# Side-chain swaps in a nanobody against a DUF1659 domain-containing protein

The site on this DUF1659 domain-containing protein poses a problem of mixed chemistry. Leucines and alanines from a helix, a loop and several strands lie among polar side chains and exposed backbone, so a binder must cover nonpolar surface without stranding hydrogen-bonding groups. All structures and outcomes here are computed, and the verdicts describe predicted interface quality that no experiment has tested.

Target sequence: MANSTITASVFVMNLDGGLDEKGEQILLAKSFRNIKPAASYDGLLAVAQQLAPLQKHALLSIERNDTAEITG

Starting nanobody: QVQLQESGGGLVQAGGSLRLSCAASGYTSSIRTLGWYRQAPGKEREFVAAILSSGITQYADSVKGRFTISRDNAKNTVYLQMNSLKPEDTAVYYCAAFTVGRLKKQYWGQGTQVTVSS

Computed backbone of the complex, before any changes:
Amino acid sequence: MANSTITASVFVMNLDGGLDEKGEQILLAKSFRNIKPAASYDGLLAVAQQLAPLQKHALLSIERNDTAEITG
Amino acid sequence: QVQLQESGGGLVQAGGSLRLSCAASGYTSSIRTLGWYRQAPGKEREFVAAILSSGITQYADSVKGRFTISRDNAKNTVYLQMNSLKPEDTAVYYCAAFTVGRLKKQYWGQGTQVTVSS
Repeated sequence: MANSTITASVFVMNLDGGLDEKGEQILLAKSFRNIKPAASYDGLLAVAQQLAPLQKHALLSIERNDTAEITG
Repeated sequence: QVQLQESGGGLVQAGGSLRLSCAASGYTSSIRTLGWYRQAPGKEREFVAAILSSGITQYADSVKGRFTISRDNAKNTVYLQMNSLKPEDTAVYYCAAFTVGRLKKQYWGQGTQVTVSS
């Protein structure tokens, strides 16, 4: 039977960096590594809500990236 | 593809109010954020307000307390209620959408003129 274990969790705030010379979106990613796998989505949302008005660049999206090891 | 159509602009006296609307169509399920930017003559386009699908709202310092952003998910429409308008709010207001997925892109409407007379 295969198992999985989350080995890394990263919370990312994607900020608006404007457009490059070709007119393509520049995305400024702020990453917060070492997020506990058990961290709640409500908690991560609350963090984003507090940080967004303090940032120069507008917040465009938030995401959480989890890496899992598969063993068996 | 996302298409954005603004409406609600016009001429208003200082101290007055306007409500801007922006209807989104196309691949609207990929839209993560809807917002408003503005550009006055001779100036760079600047951020005004945004609302994320998560409910997070953001406002430029110059409009906090006077402007309120909201969205109607059923109509894929975002609104900007502008109160206590000042002559410095005069600009072309652009609706913007930021999408997710393989192509994380920002899309723009054609703009609607807001003119605040003193």

Numbering runs sequentially along each chain and follows no antibody scheme. Every swap is in the binder, and each variant is compared with the parent, the best design up to that point.

## R32K+T33S+Q58V+Q106M

In the binder's CDR1, Arg32 rests on target Ser61, while Thr33 touches target Leu60 and hydrogen-bonds to its backbone. Gln58 in CDR2 meets target Ala52 and Leu59, bonding to the Leu59 backbone, and Gln106 in CDR3 lies against target Gln25.

The variant scores above the starting design and becomes the parent. Lys32, Ser33 and Met106 keep the same neighbours, but both backbone hydrogen bonds disappear, and Val58 only grazes Ala52 and Leu59. These contacts do not explain the gain, and no single swap can be credited.

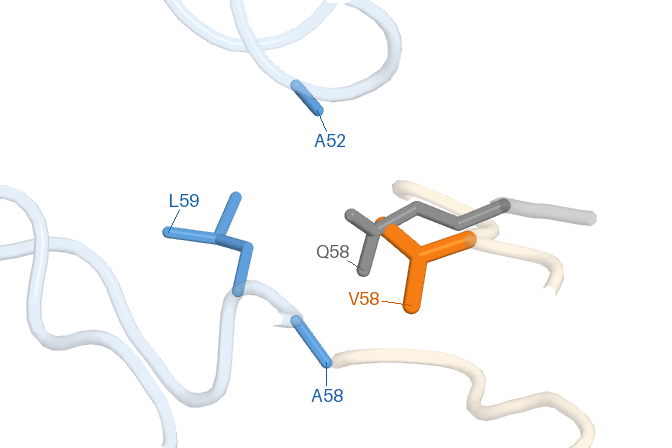
The Q58V swap beside target Ala52, Ala58 and Leu59, with the old side chain gray, the new one orange and target residues blue. Here and below, any dashes link polar atoms that lie close in one sampled model; only those that persist from model to model count as bonds in the text.

## F98Y

Phe98 in CDR3 sits against target Leu27, Leu60 and Ser61. With tyrosine there, the variant scores about level with the parent, which is kept. The ring touches the same residues, and the added hydroxyl seems to offer little on this largely nonpolar patch.

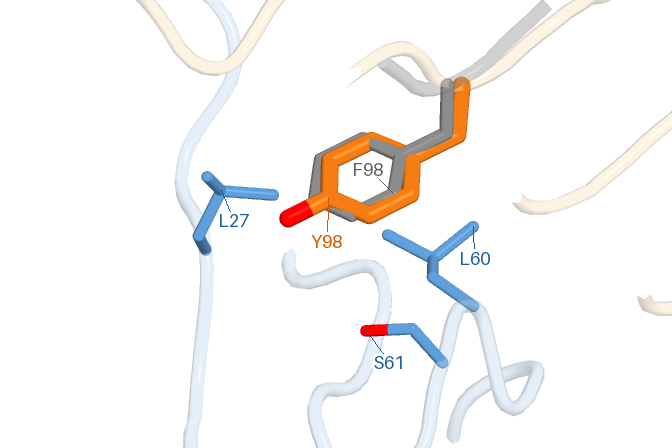
F98Y with target Leu27, Leu60 and Ser61.

## I56F

Ile56 in CDR2 contacts Leu45, Ala48 and Gln49 on the target helix, along with loop residue Leu59. Phenylalanine scores below the parent. It retains Gln49 and Leu59 and reaches target Ala52, but leaves Leu45 and Ala48. A flat ring probably follows this helical surface less closely than a branched aliphatic chain.

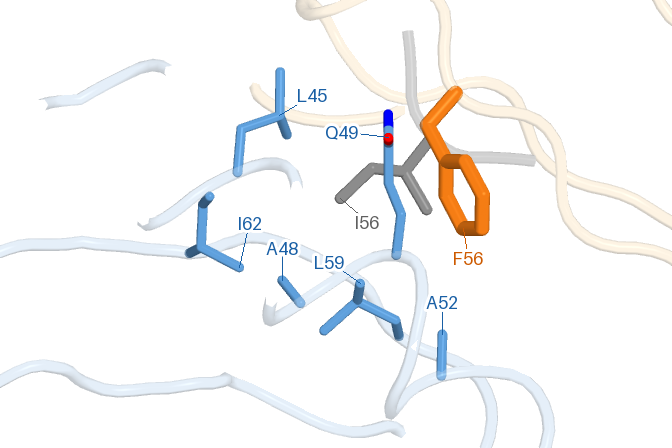
I56F with target Leu45, Ala48, Gln49, Ala52 and Leu59.

## S33T+L52I+I56F+V58I

Binder Ser33 touches target Leu60, and binder Leu52, in CDR2, lies across target Leu59, Leu60 and Ser61. Ile56 meets the helix, while Val58 skims target Ala52 and Leu59.

This combination scores far below the parent and cannot be placed reliably on the target. I56F is already unfavorable alone, and branching closer to the backbone at position 52 may add to the cost, but the shares cannot be separated.

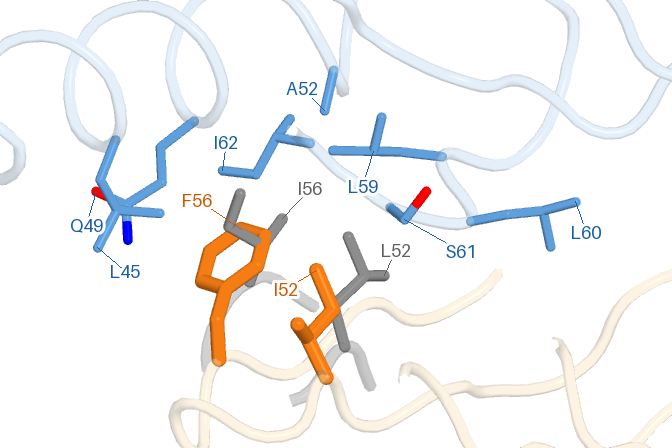
I56F and L52I near target Leu45, Gln49, Leu59, Leu60 and Ser61.

## L52T

Here only binder Leu52 changes, at its contact with target Leu59, Leu60 and Ser61. Threonine scores far below the parent, leaving the binding geometry uncertain. Being shorter and partly polar, it probably cannot cover the target leucines as leucine does.

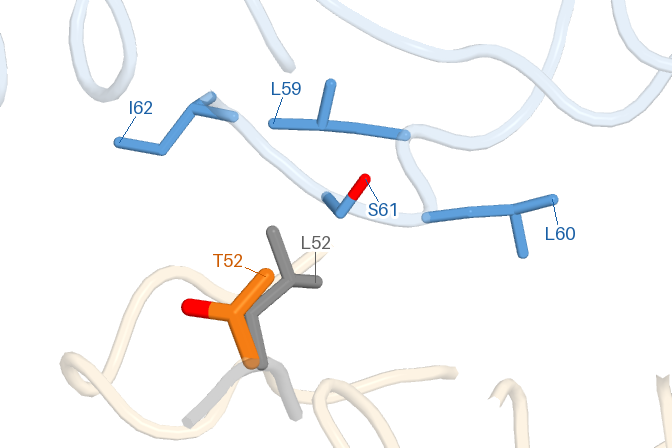
L52T, overlaid on the parent's pose, with target Leu59, Leu60 and Ser61.

## L52R

Arginine replaces the same leucine over the target's Leu59–Ser61 stretch. The result scores far below the parent, with no dependable model of the complex. Arginine has ample reach, but it would probably bring a charge onto nonpolar surface that offers no compensating partner.

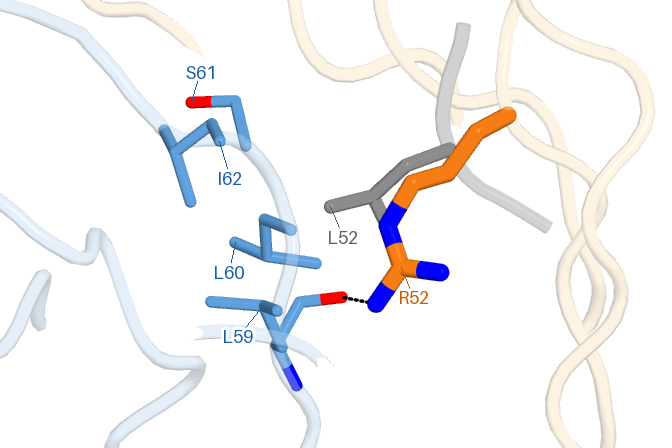
L52R beside target Leu59, Leu60, Ser61 and Ile62.

## S54Y+I56D+V58P+K104R

Ser54 in CDR2 brushes target Leu45 and Ile62, Ile56 lies on the helix, and Val58 makes its light contact with target Ala52 and Leu59. In CDR3, Lys104 rests on target Leu27 and forms a salt bridge with target Glu63.

The variant scores below the parent, and its placement is unresolved. Aspartate facing nonpolar helix residues is a plausible liability, as is proline's restriction of the backbone, though neither is tested alone.

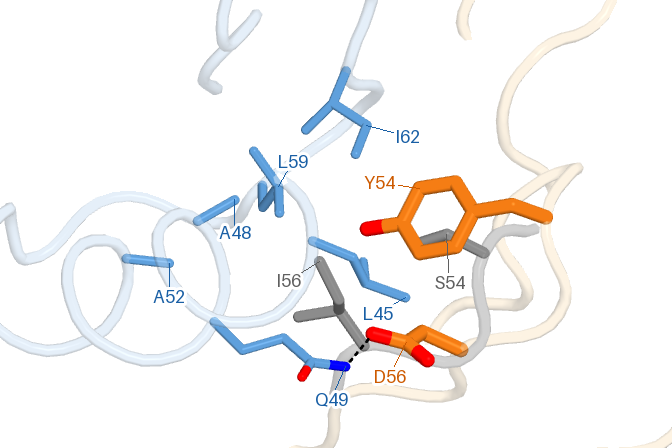
I56D and S54Y with target Leu45, Ala48, Gln49, Leu59 and Ile62.

## L52A+S54N+I56A+V58I

All these swaps fall in CDR2, where Leu52 covers target Leu59 to Ser61, Ile56 meets the helix, and Ser54 and Val58 make glancing contacts on either side of it.

Together they score far below the parent and yield no trustworthy pose. The alanines remove much of the loop's nonpolar bulk, a likely cause, although the other swaps may contribute.

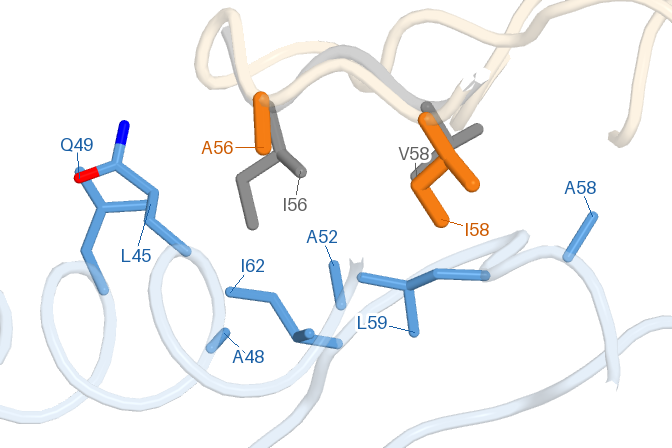
I56A and V58I, superimposed on the parent's pose, near target Leu45, Ala48, Ala52 and Leu59.

## M106W

Met106 in CDR3 touches only target Gln25. Tryptophan scores far above the parent, and this variant takes its place.

Trp106 keeps Gln25 and extends to target Ile26, Leu27 and Leu60. The binder's framework also engages: Glu44 and Arg45 settle against target Leu19, and Arg45 hydrogen-bonds to Gln25. The broad, rigid indole probably covers nonpolar surface that methionine leaves unused, and may help seat the framework.

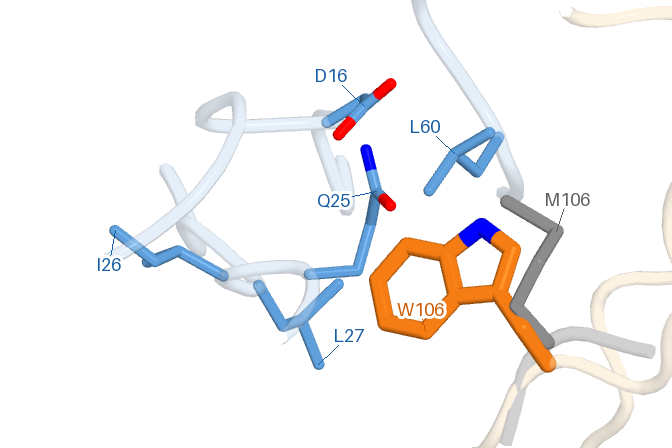
M106W with target Asp16, Gln25, Ile26, Leu27 and Leu60.

## K32R+V58Q+L103R+W106L

In the new parent, Lys32 touches target Ser61, and Val58 lies against target Ala58 and Leu59. Leu103 in CDR3 has no persistent target contact, while Trp106 spans target Gln25 to Leu27 and Leu60.

The variant scores below the parent. Arg32 keeps Ser61, Arg103 remains unengaged, and Gln58 adds hydrogen bonds to the backbone of target Ala52, His57 and Leu59. Leu106, however, reaches only Gln25. Binder Ser33 loses a backbone hydrogen bond to Leu60 that is present in this parent, and binder Tyr37 and Glu44 stop packing against target Asp16 and Leu19, respectively. Losing the indole plausibly outweighs the new bonds, though the swaps are not separated.

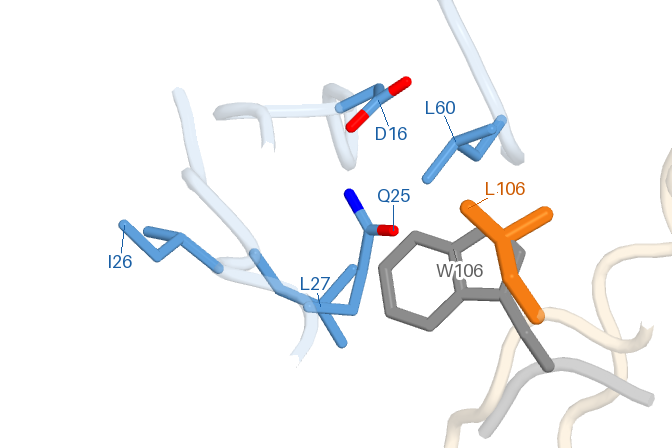
W106L with target Gln25, Ile26, Leu27 and Leu60.

## S33M+L52D+S54M+W106R

Binder Ser33 touches target Leu60 and bonds to its backbone, and Ser54 grazes target Leu45. Leu52 and Trp106 both cover patches that include Leu60.

This set scores far below the parent, and no pose emerges with confidence. It puts charges at two positions facing leucines and removes the serine hydroxyl; any of these changes could be responsible.

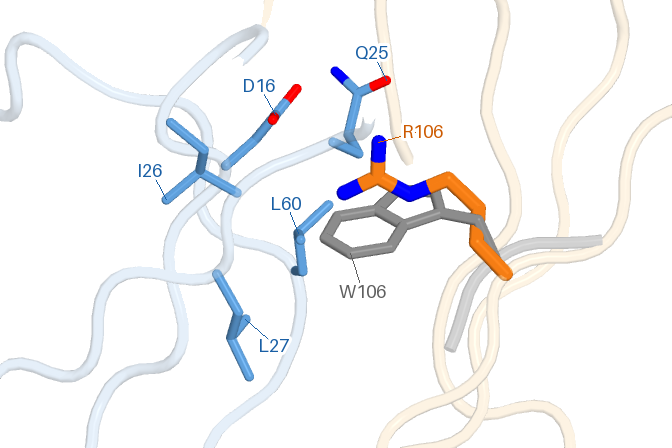
W106R, laid over the parent's pose, with target Gln25, Ile26, Leu27 and Leu60.

## L52Y

Tyrosine is substituted for the binder leucine that covers target Leu59, Leu60 and Ser61. It scores far below the parent, without a reliable docked arrangement. The long, rigid ring may be too bulky for the space, which would make shape matter here as well as polarity.

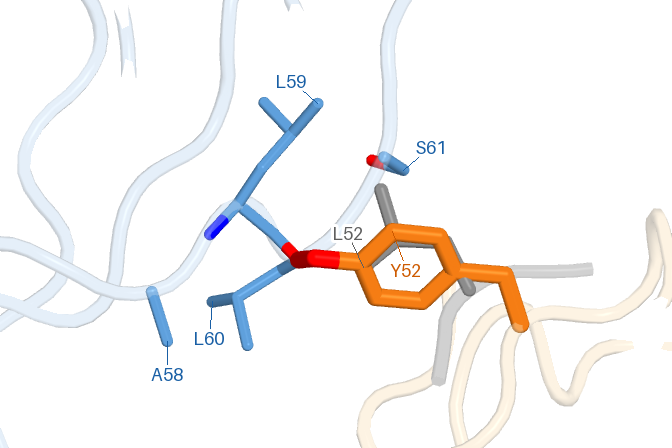
L52Y beside target Ala58, Leu59, Leu60 and Ser61.

## V100I

Val100 in CDR3 only brushes target Ser61. Isoleucine scores about the same as the parent and is not carried forward. It also approaches target Asn14 and Glu63, but all its contacts stay faint, and these polar neighbours probably offer little to an extra methylene group.

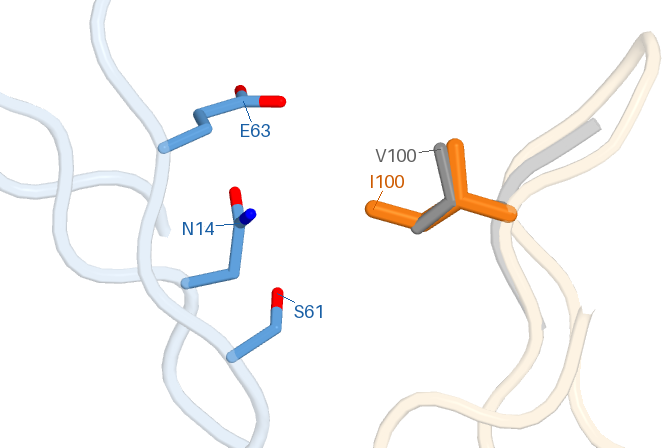
V100I with target Asn14, Ser61 and Glu63.

## S54V

Binder Ser54 sits just within reach of Leu45 on the target helix. The valine variant scores above the parent and replaces it. Val54 turns the glancing contact into firm packing, probably because its methyl groups suit a leucine neighbour better than a hydroxyl does.

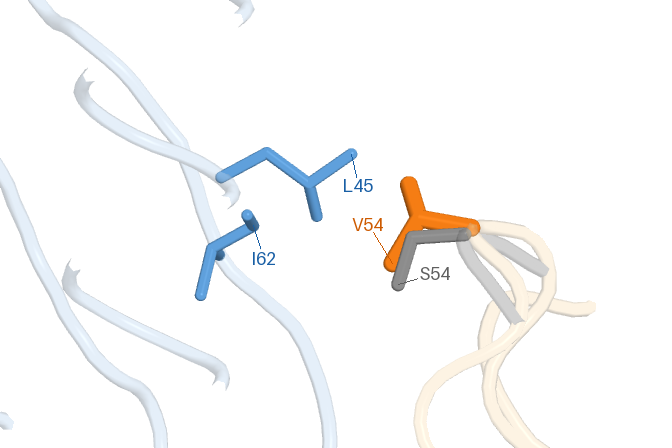
S54V with target Leu45 and Ile62.

## V54P+I56Q+V58A+F98M

Binder Val54 and Ile56 lie against the target helix, Val58 touches target Ala58, and Phe98 covers target Leu27, Leu60 and Ser61.

The combination scores far below the parent, and its position on the target is unclear. Each swap alters a nonpolar contact, through a constrained backbone, added polarity, smaller size or loss of a ring. The damage may be cumulative and cannot be assigned to one of them.

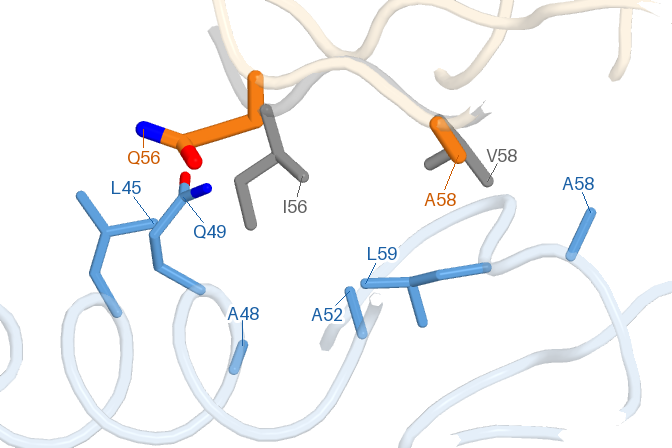
I56Q and V58A, overlaid on the parent's pose, with target Leu45, Ala48, Gln49, Ala58 and Leu59.

## L52F

Phenylalanine takes the place of binder Leu52 against target Leu59, Leu60 and Ser61. The variant scores far below the parent, even though the ring touches those same residues.

The losses lie nearby: binder Ser33 no longer packs against Leu60, and Ile56 leaves target Ala48 and Leu59. New contacts from binder Phe98 and Lys104 to target Asn14, and from Trp106 to target Asp16, evidently do not compensate. The larger ring probably displaces its neighbours, suggesting that this position needs leucine's shape as well as its hydrophobicity.

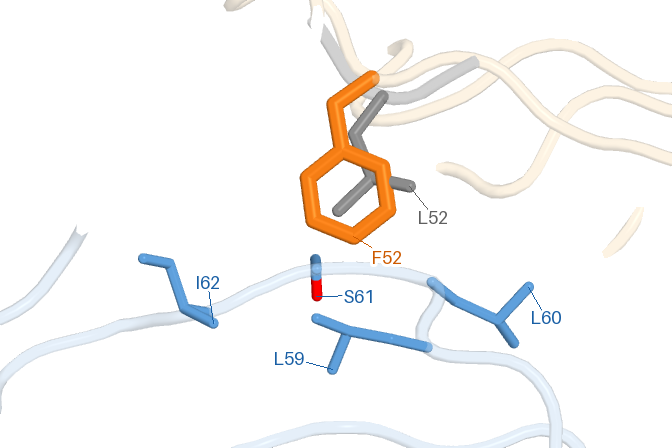
L52F with target Leu59, Leu60, Ser61 and Ile62.

## The resulting design

The best design overall is the S54V variant, which carries R32K+T33S+S54V+Q58V+Q106W relative to the start. It scores far above the starting nanobody, and its predicted interface is moderately confident.

Final sequence: QVQLQESGGGLVQAGGSLRLSCAASGYTSSIKSLGWYRQAPGKEREFVAAILSVGITVYADSVKGRFTISRDNAKNTVYLQMNSLKPEDTAVYYCAAFTVGRLKKWYWGQGTQVTVSS

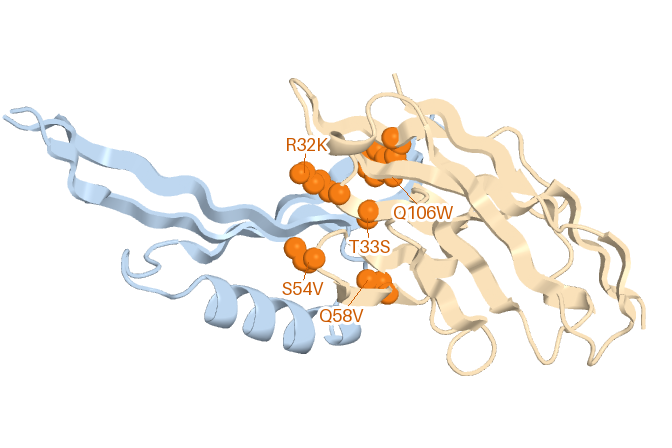
The whole final complex, with the target pale blue, the binder pale orange and side chains that differ from the start as orange spheres.

## What this target wants from a binder

The predictions favor closely fitted nonpolar side chains around target Leu27, Leu59 and Leu60. Binder position 52 prefers leucine over every replacement tried. Position 106 favors the broad ring of tryptophan, while position 98 accepts phenylalanine or tyrosine. Against the target helix, branched aliphatic residues are preferred: valine at 54 and isoleucine at 56.

Polar contacts accompany this core in the model. Binder Ser33 bonds to the target's Leu60 backbone, Tyr37 to target Asp16 and Arg45 to target Gln25, while Lys104 pairs with target Glu63. Their individual value is untested.

The predictions argue against smaller, charged or aromatic residues at binder position 52, phenylalanine at 56, and giving up tryptophan at 106. Additional hydrogen bonds or faint peripheral contacts do not by themselves promise higher predicted affinity, especially when they come at the expense of the central packing.